Designing a minibinder against a clostridial creatininase

Our target is a creatininase from Clostridia, or possibly one domain of it: MKNPMRWDNLTSPEIGALAKQGAIVLLPVGSTEQHGPHLPVGCDILLAAAMCERIAAELCSRGKPCVVAPSMPVCNSRHHMNFAGSMTLRPQVYMDVLLDYCTSIAKHGFRKIVIVNGHGGNNAPTNAALVNINEALGFPVYFTGYWKGDKHAQPEILETQRGMIHACEGETSIFMALMGEDMVDPIYKETAGAPGYPLEVEDNGIVETFHRMEMHTPNGVMGNAYAATREKGEKIVARFVKGMADALCEDRLWEQRV

We start from this 81-residue minibinder: GLKIKKKDYNKLGDILEKEMENEDFDKKKAFKAVFKVVKKLAKKYGKTKKERKFAIKPMMTYATNLLLEEKYPSIHEQYIG

Co-folded model of the target and the binder:
């Protein structure tokens, strides 16, 4: 089914009209990286984009025009590269691509831009890029993760974890709700993973370095995927959408200066 | 299959989080405390040694991932999603 909230489904005049209306633009960034034996490598970007579509629909229902920009499916996934199917950009390349996306959006008159993350590896380079983006554009561009809309949702709903990590109960549940159970390999019913304890081999808690995923979890999973259900995912998605829409309806965000 | 109740995971989480709040946090001591409780809870979920081992693993998986989230946030943050 065609989603009318997607930039890439709209004509040029329709985009122009949204810019004149002062629409919010959600820019999904994610990843192409391993997600255990049970989730596709596109998990992060599929979830970020689908969540943005749900958030945009909710904002529109509240009278806040909103559109979802073309997504960035390959970002900073260097820590997953020893697993098949993972793809990465160098962090500085990711930052430059992100600047060009935001500049393109702003060129058409949009001034309310939110980068919506699906992958934690993007946090550091995006936060660094915001300095350059805000300076270049002359107004603040905002950054969030699709899971940040309600900090209580996961601890209240999930059984085997309190927050999201990787290919876990929570992420698998959300994927079932947004993309369908038939896109999850049935092996999830037998799938769990955790970092080895202790973590002292890689750092001492005072100084840090880059770590590859397989050094923490051989199968690439962090959590109890077997506990995932679509029902849990649906409840969490609803909480995230409401919380994010509540936050983005605060007009003061769009009145701030760089 | 074996289903560990949420209240038992919460109990483990509360113990670990309490230990992690201490100024002089010691992860060996915290995990020793957690594992002691995990062994006791495993008796609720398995009669044989093999069955109890199946129950222990998901509870220790929970505890290890919670430690990562709370004490190694830069590592944890990279792996979200």
């Amino acid at each position: 089914m065609k989603n009318p909230m997607r930039w890439d489904n709209l004509t040029s005049p329709e985009i122009g009209a949204l810019a004149k209306q002062g629409a919010i633009v959600l820019l999904p960034v994610g990843s192409t990286e391993q997600h255990g034996p049970h989730l596709p490598v596109g998990c992060d970007i599929l979830l970020a984009a689908a969540m943005c579509e749900r958030i945009a629909a909710e904002l529109c229902s509240r009278g806040k025009p909103c559109v979802v920009a073309p997504s960035m499916p390959v970002c900073n996934s260097r820590h997953h590269m020893n697993f098949a199917g993972s793809m990465t950009l160098r962090p500085q390349v990711y930052m430059d691509v992100l600047l060009d996306y935001c500049t393109s959006i702003a060129k058409h008159g949009f001034r309310k831009i939110v980068i919506v993350n699906g992958h934690g590896g993007n946090n550091a380079p995006t936060n660094a890029a915001l300095v350059n983006i805000n300076e270049a554009l002359g107004f603040p561009v905002y950054f969030t993760g699709y899971w940040k809309g309600d900090k209580h949702a996961q601890p209240e709903i999930l059984e085997t974890q309190r927050g999201m990590i990787h290919a876990c109960e929570g992420e698998t549940s959300i994927f079932m709700a947004l993309m369908g159970e038939d896109m999850v390999d049935p092996i999830y019913k037998e799938t769990a993973g955790a970092p080895g304890y202790p973590l002292e081999v890689e750092d001492n808690g005072i100084v840090e370095t880059f770590h590859r995923m397989e050094m923490h979890t051989p199968n690439g999973v962090m959590g109890n995927a077997y506990a995932a259900t679509r029902e849990k995912g649906e409840k969490i998605v609803a909480r995230f959408v409401k919380g994010m829409a509540d936050a983005l309806c605060e007009d003061r965000l769009w009145e701030q200066r760089v | 299959g074996l289903k560990i109740k949420k209240k038992d995971y919460n109990k483990l989480g509360d113990i670990l989080e309490k230990e992690m709040e201490n100024e002089d946090f010691d992860k060996k001591k915290a995990f020793k405390a957690v594992f002691k409780v995990v062994k006791k809870l495993a008796k609720k979920y398995g009669k044989t040694k093999k069955e109890r081992k199946f129950a222990i693993k998901p509870m220790m998986t929970y505890a290890t991932n919670l430690l990562l989230e709370e004490k190694y946030p830069s590592i944890h943050e990279q792996y979200i999603g």

The binder's C-terminal end reaches in among target H35, H79, G120 and H166. Its third helix meets the target around T160, P195 and N224, and its first helix lies beside the stretch from P155 to R162. Plausible as they are, all these structures and binding effects are computed, not measured. Each variant is made from the best design so far, the current lead, and mutations always refer to the binder.

We begin with Y62M, in helix 3, whose affinity is estimated to be close to that of the starting design. Tyrosine rests against target T160 and Q161 and hydrogen bonds to R162, while methionine only grazes T160 and R162. A new bond from binder Y9 to target Y226 may compensate. We keep the tyrosine.

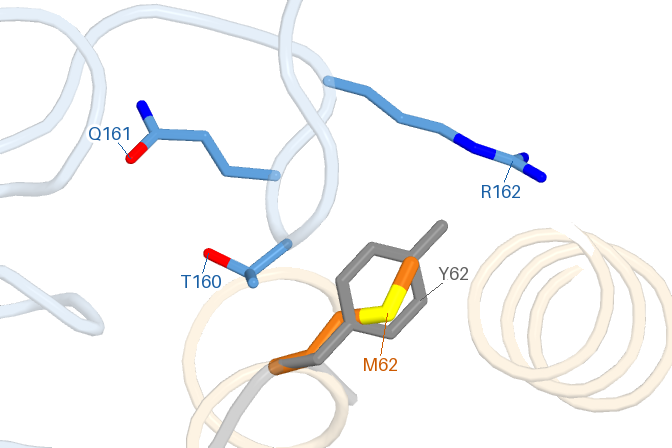
Y62M, with the old side chain in gray, the new one in orange, and target T160, Q161 and R162 in blue. Throughout, dashed lines are the polar contacts of just the one model drawn; some don't hold up in repeat predictions, and the text doesn't count them.

In the Y79F variant, the binder's hold is predicted to be stronger. This helix 4 residue keeps its ring among target H79, M213, H216 and M222, but gives up hydrogen bonds to H166, H211 and H216. Perhaps a pocket lined with methionines suits the ring better without its hydroxyl, though binder T61 also gains a bond to target G193. This becomes the current lead.

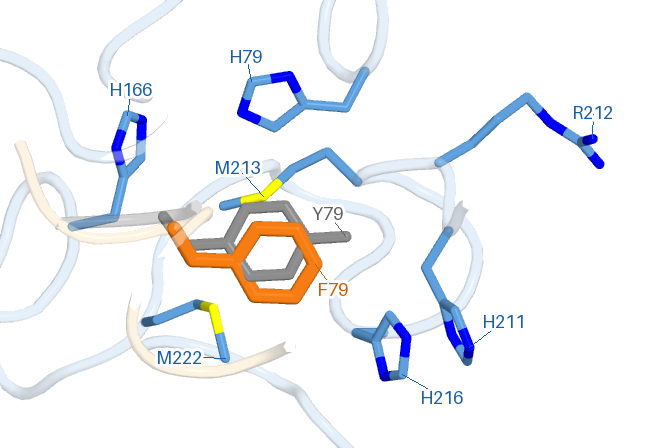
Y79F among target H79, M213, H216 and M222.

Following P58K and Y72V, the binder is expected to bind less tightly, so neither stays. In helix 3, lysine preserves proline's contacts with target N224 and Y226. In the following loop, valine hardly reaches target D203, where tyrosine had rested. That lost packing may matter, but we cannot separate the mutations.

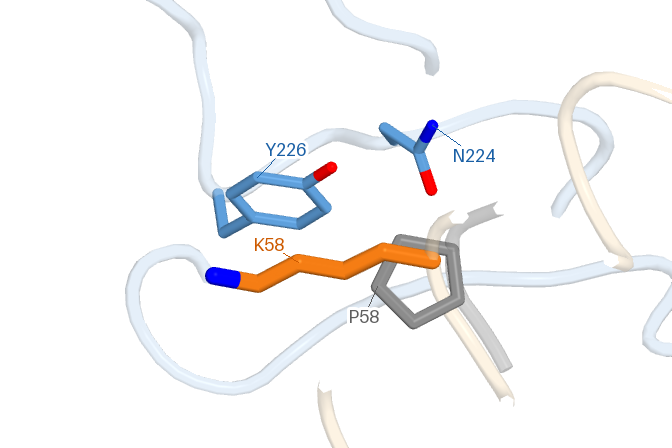
P58K beside target N224 and Y226.

With P58Q and T61N, both in helix 3, estimated affinity stays near the current lead's. Glutamine adds a hydrogen bond to target Y226, and asparagine trades contact with P195 and G223 for a bond to N224. Bonds from binder Y9, K57 and H76 disappear, possibly cancelling the gains. The lead is unchanged.

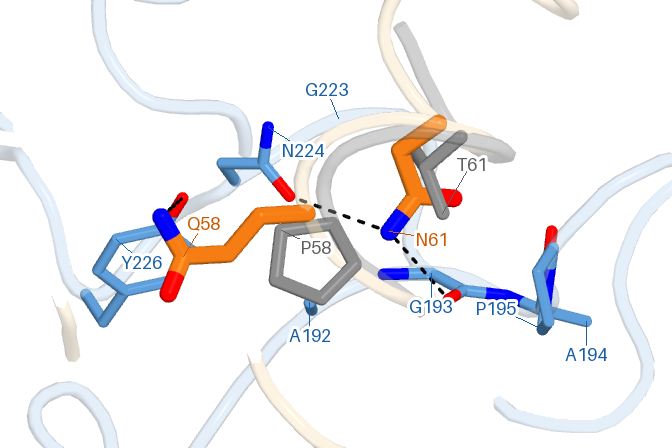
P58Q and T61N with target G193, P195, N224 and Y226.

In the variant combining M60V and T64S, the modelled hold is about the same. Along helix 3, position 60 shifts from target Y197 to P195, while the smaller serine largely lets go of P195. It looks like an even exchange, and we keep neither.

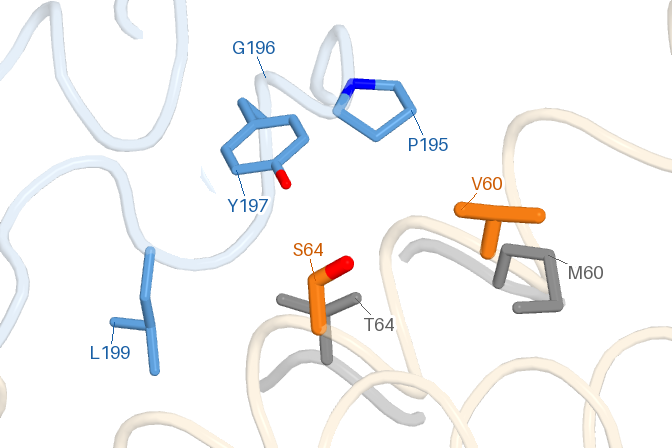
M60V and T64S near target P195 and Y197.

After F31L, in helix 2, we expect about equally tight binding. Leucine lies against target Y197 as phenylalanine does, suggesting that a hydrophobic side chain serves here without being aromatic. F31 stays.

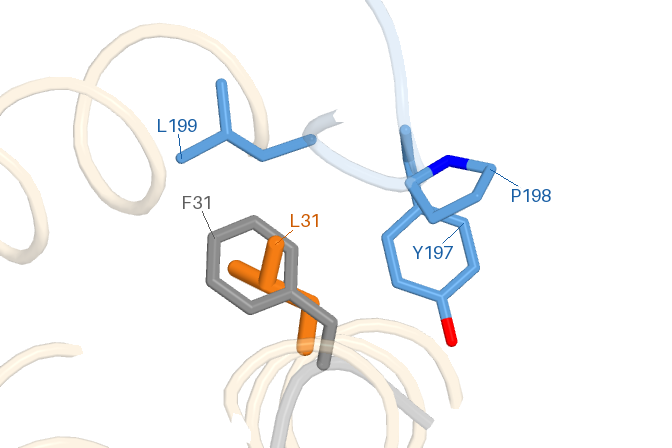
F31L beside target Y197, P198 and L199.

The variant with E17L and E77M has a higher estimated affinity than the current lead. In helix 1, leucine gives up a salt bridge to target R162. In helix 4, methionine loses a hydrogen bond to target N123 but lies against both N123 and G120. Shedding charge may lower the cost of stripping water from the interface, though neither mutation can be credited alone. Both are carried forward.

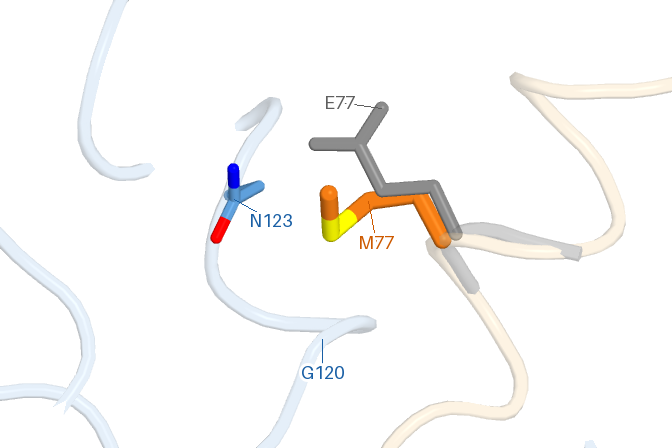
E77M with target G120 and N123.

With T64S alone, the predicted hold is essentially unchanged. Threonine here touches target P198, whereas serine hydrogen bonds to the backbone of Y197. A polar contact seems to stand in for a nonpolar one, and we retain threonine.

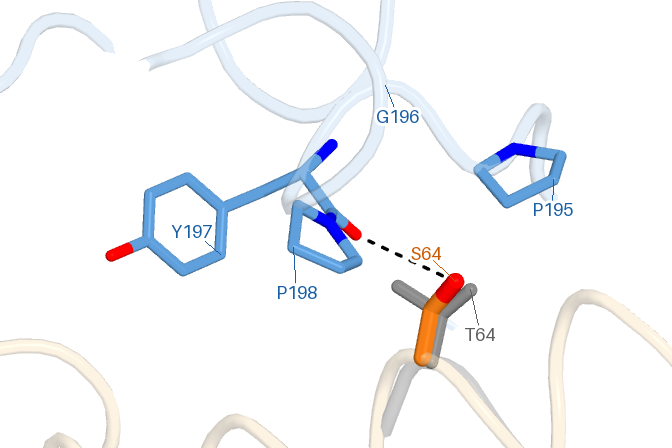
T64S along target P195 to P198.

Following Y62Q and H76L, the binder is predicted to bind far less tightly. Glutamine only skims target T160 and Q161, which the ring had covered. In helix 4, leucine still meets target I165 but cannot make histidine's hydrogen bond to the M164 backbone, and neighbouring binder M77 loses its contacts. Either mutation could be responsible, and both are dropped.

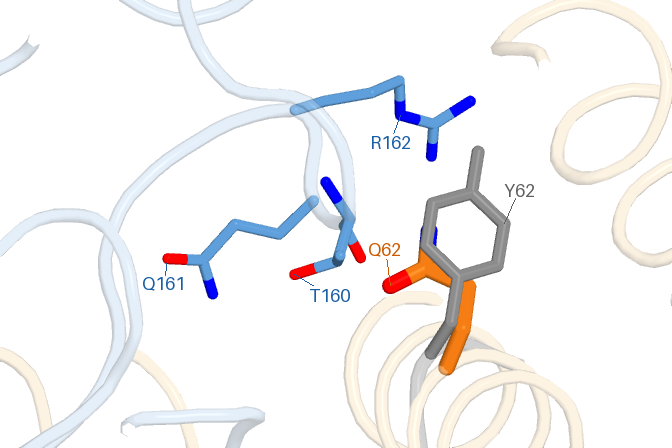
Y62Q beside target T160, Q161 and R162.

For A33K, in helix 2, affinity is estimated to be similar to the current lead's. Neither residue makes lasting contact with the target, which probably explains the indifference to added charge. We stay with alanine.

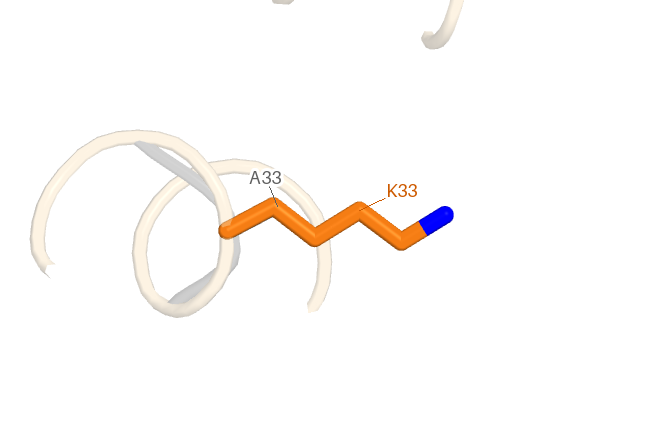
A33K, with no target residue near enough to draw.

When Y62M is made in the current lead, the computed hold is weaker. Methionine again fails to reproduce the ring's contact with target T160 and Q161, and binder K6, H76 and M77 lose contacts too. This mutation was neutral earlier, so its cost appears to depend on the surrounding design. Tyrosine remains.

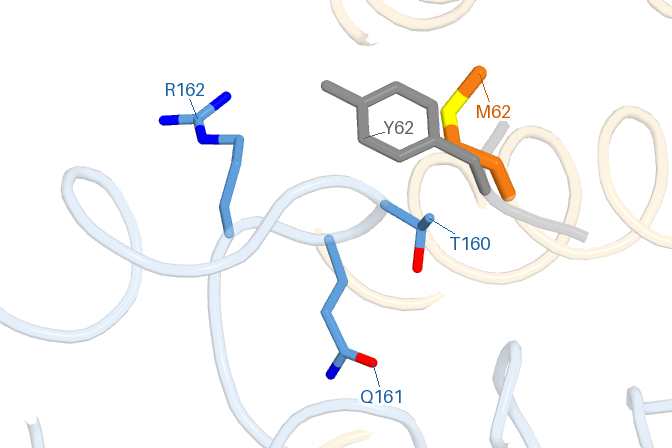
Y62M near target T160, Q161 and R162.

After Y62L, binding is expected to be far weaker, and we discard it. Leucine scarcely reaches target T160 and Q161, and binder N65 and H76 lose their bonds to the target backbone. Hydrophobicity alone seems insufficient; this loop apparently prefers tyrosine's long, flat side chain.

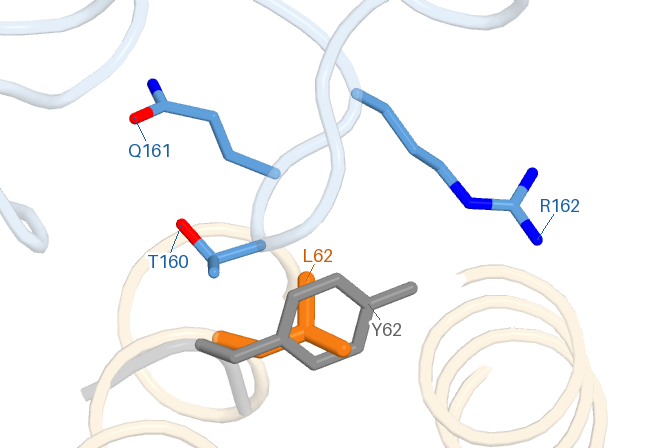
Y62L with target T160, Q161 and R162.

The L66K variant's affinity is estimated to be lower than the current lead's. This helix 3 leucine just brushes target R162, and lysine finds no stable partner, while binder K6, Y9 and P58 lose contacts. A positive charge near arginine may be unfavourable, or leucine's nonpolar bulk may be missed. We keep leucine.

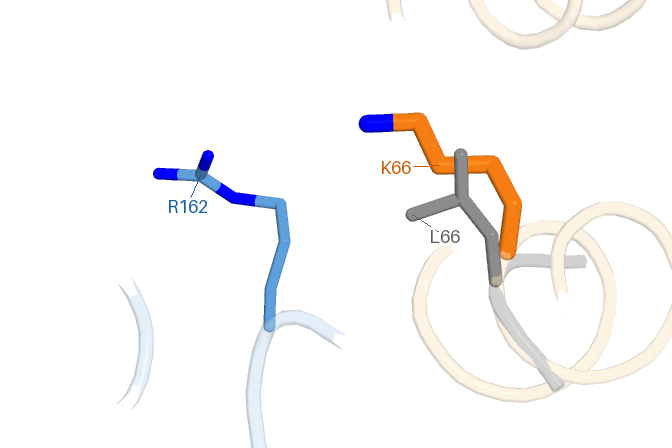
L66K near target R162.

In the P58A variant, the modelled hold is stronger. Alanine keeps the backbone hydrogen bond to target N224 and the contact with Y226. A turn away, binder F54 now settles against target E190, T191 and A192. Proline constrains a helix, so a small, helix-friendly replacement may let helix 3 seat better. This becomes the current lead.

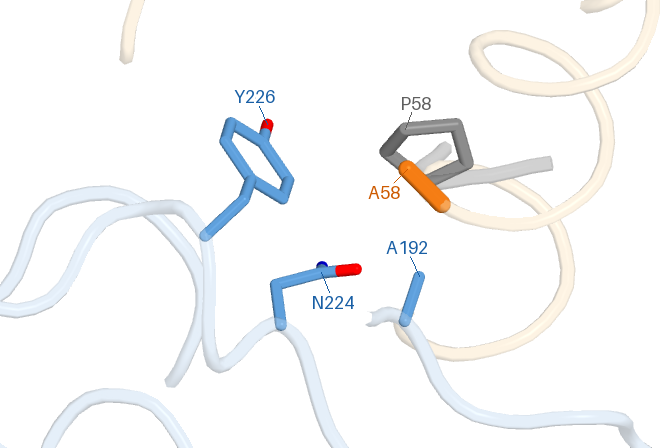
P58A with target A192, N224 and Y226.

Following T64S in this new lead, the binder is expected to bind about as tightly. Serine loosens the contact with target P195, while binder N65 gains contact with target M222. Threonine's methyl group again seems dispensable, but the lead stands.

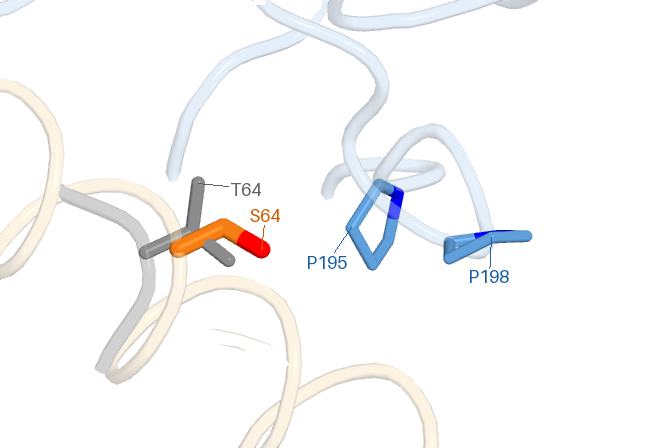
T64S beside target P195 and P198.

With I4F and L66T, estimated affinity falls below the current lead's. In the N-terminal loop, phenylalanine only grazes target Y226, as isoleucine does. Threonine loses leucine's contact with target R162. That fits a preference for leucine at 66, though this pair cannot prove it. Neither is kept.

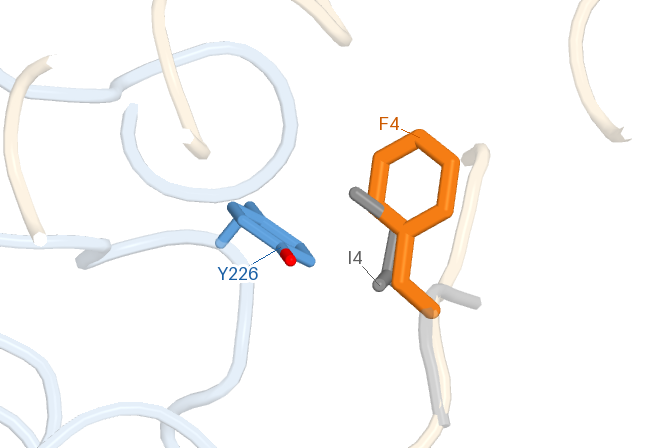
I4F near target Y226.

In the variant carrying Y9K and F79Q, the predicted hold is about the same. In helix 1, lysine exchanges contacts with target T160 and Y226 for a bond to the E159 backbone. Glutamine keeps target M213 and M222 but loses H79 and H216. Gains elsewhere, including a salt bridge from binder K3 to target E159, may offset the losses. We adopt neither.

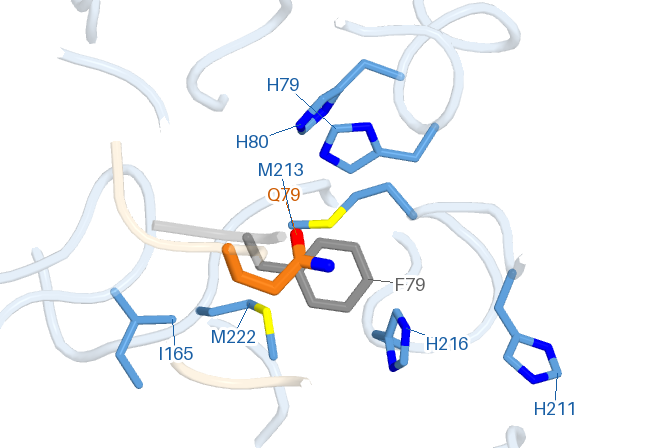
F79Q among target H79, M213, H216 and M222.

The best design overall carries E17L, P58A, E77M and Y79F. Its interface is confidently modelled, and it is predicted to bind far better than the start: GLKIKKKDYNKLGDILLKEMENEDFDKKKAFKAVFKVVKKLAKKYGKTKKERKFAIKAMMTYATNLLLEEKYPSIHMQFIG

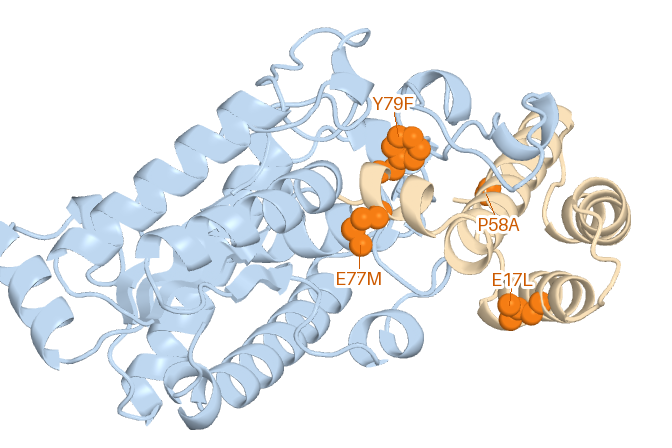
The final complex, with the target in pale blue, the binder in pale orange, and side chains that differ from the start as orange spheres.

So what does this target want? The predictions favour a binder whose residues 78, 80 and 81 anchor it through backbone hydrogen bonds, with I80 against target W147 and M164. They favour phenylalanine over tyrosine at 79, although glutamine is tolerated alongside Y9K, and nonpolar L17 and M77, as a pair, over glutamates.

Along helix 3, they favour alanine at 58, tyrosine at 62 against target T160 and Q161, and leucine at 66 beside target R162. Binder positions 31, 33 and 64 tolerate the substitutions tried. The predictions argue against lysine at 66, suggest caution in replacing binder Y72 or H76, each changed only in a pair, and weigh most heavily against giving up the aromatic ring at 62.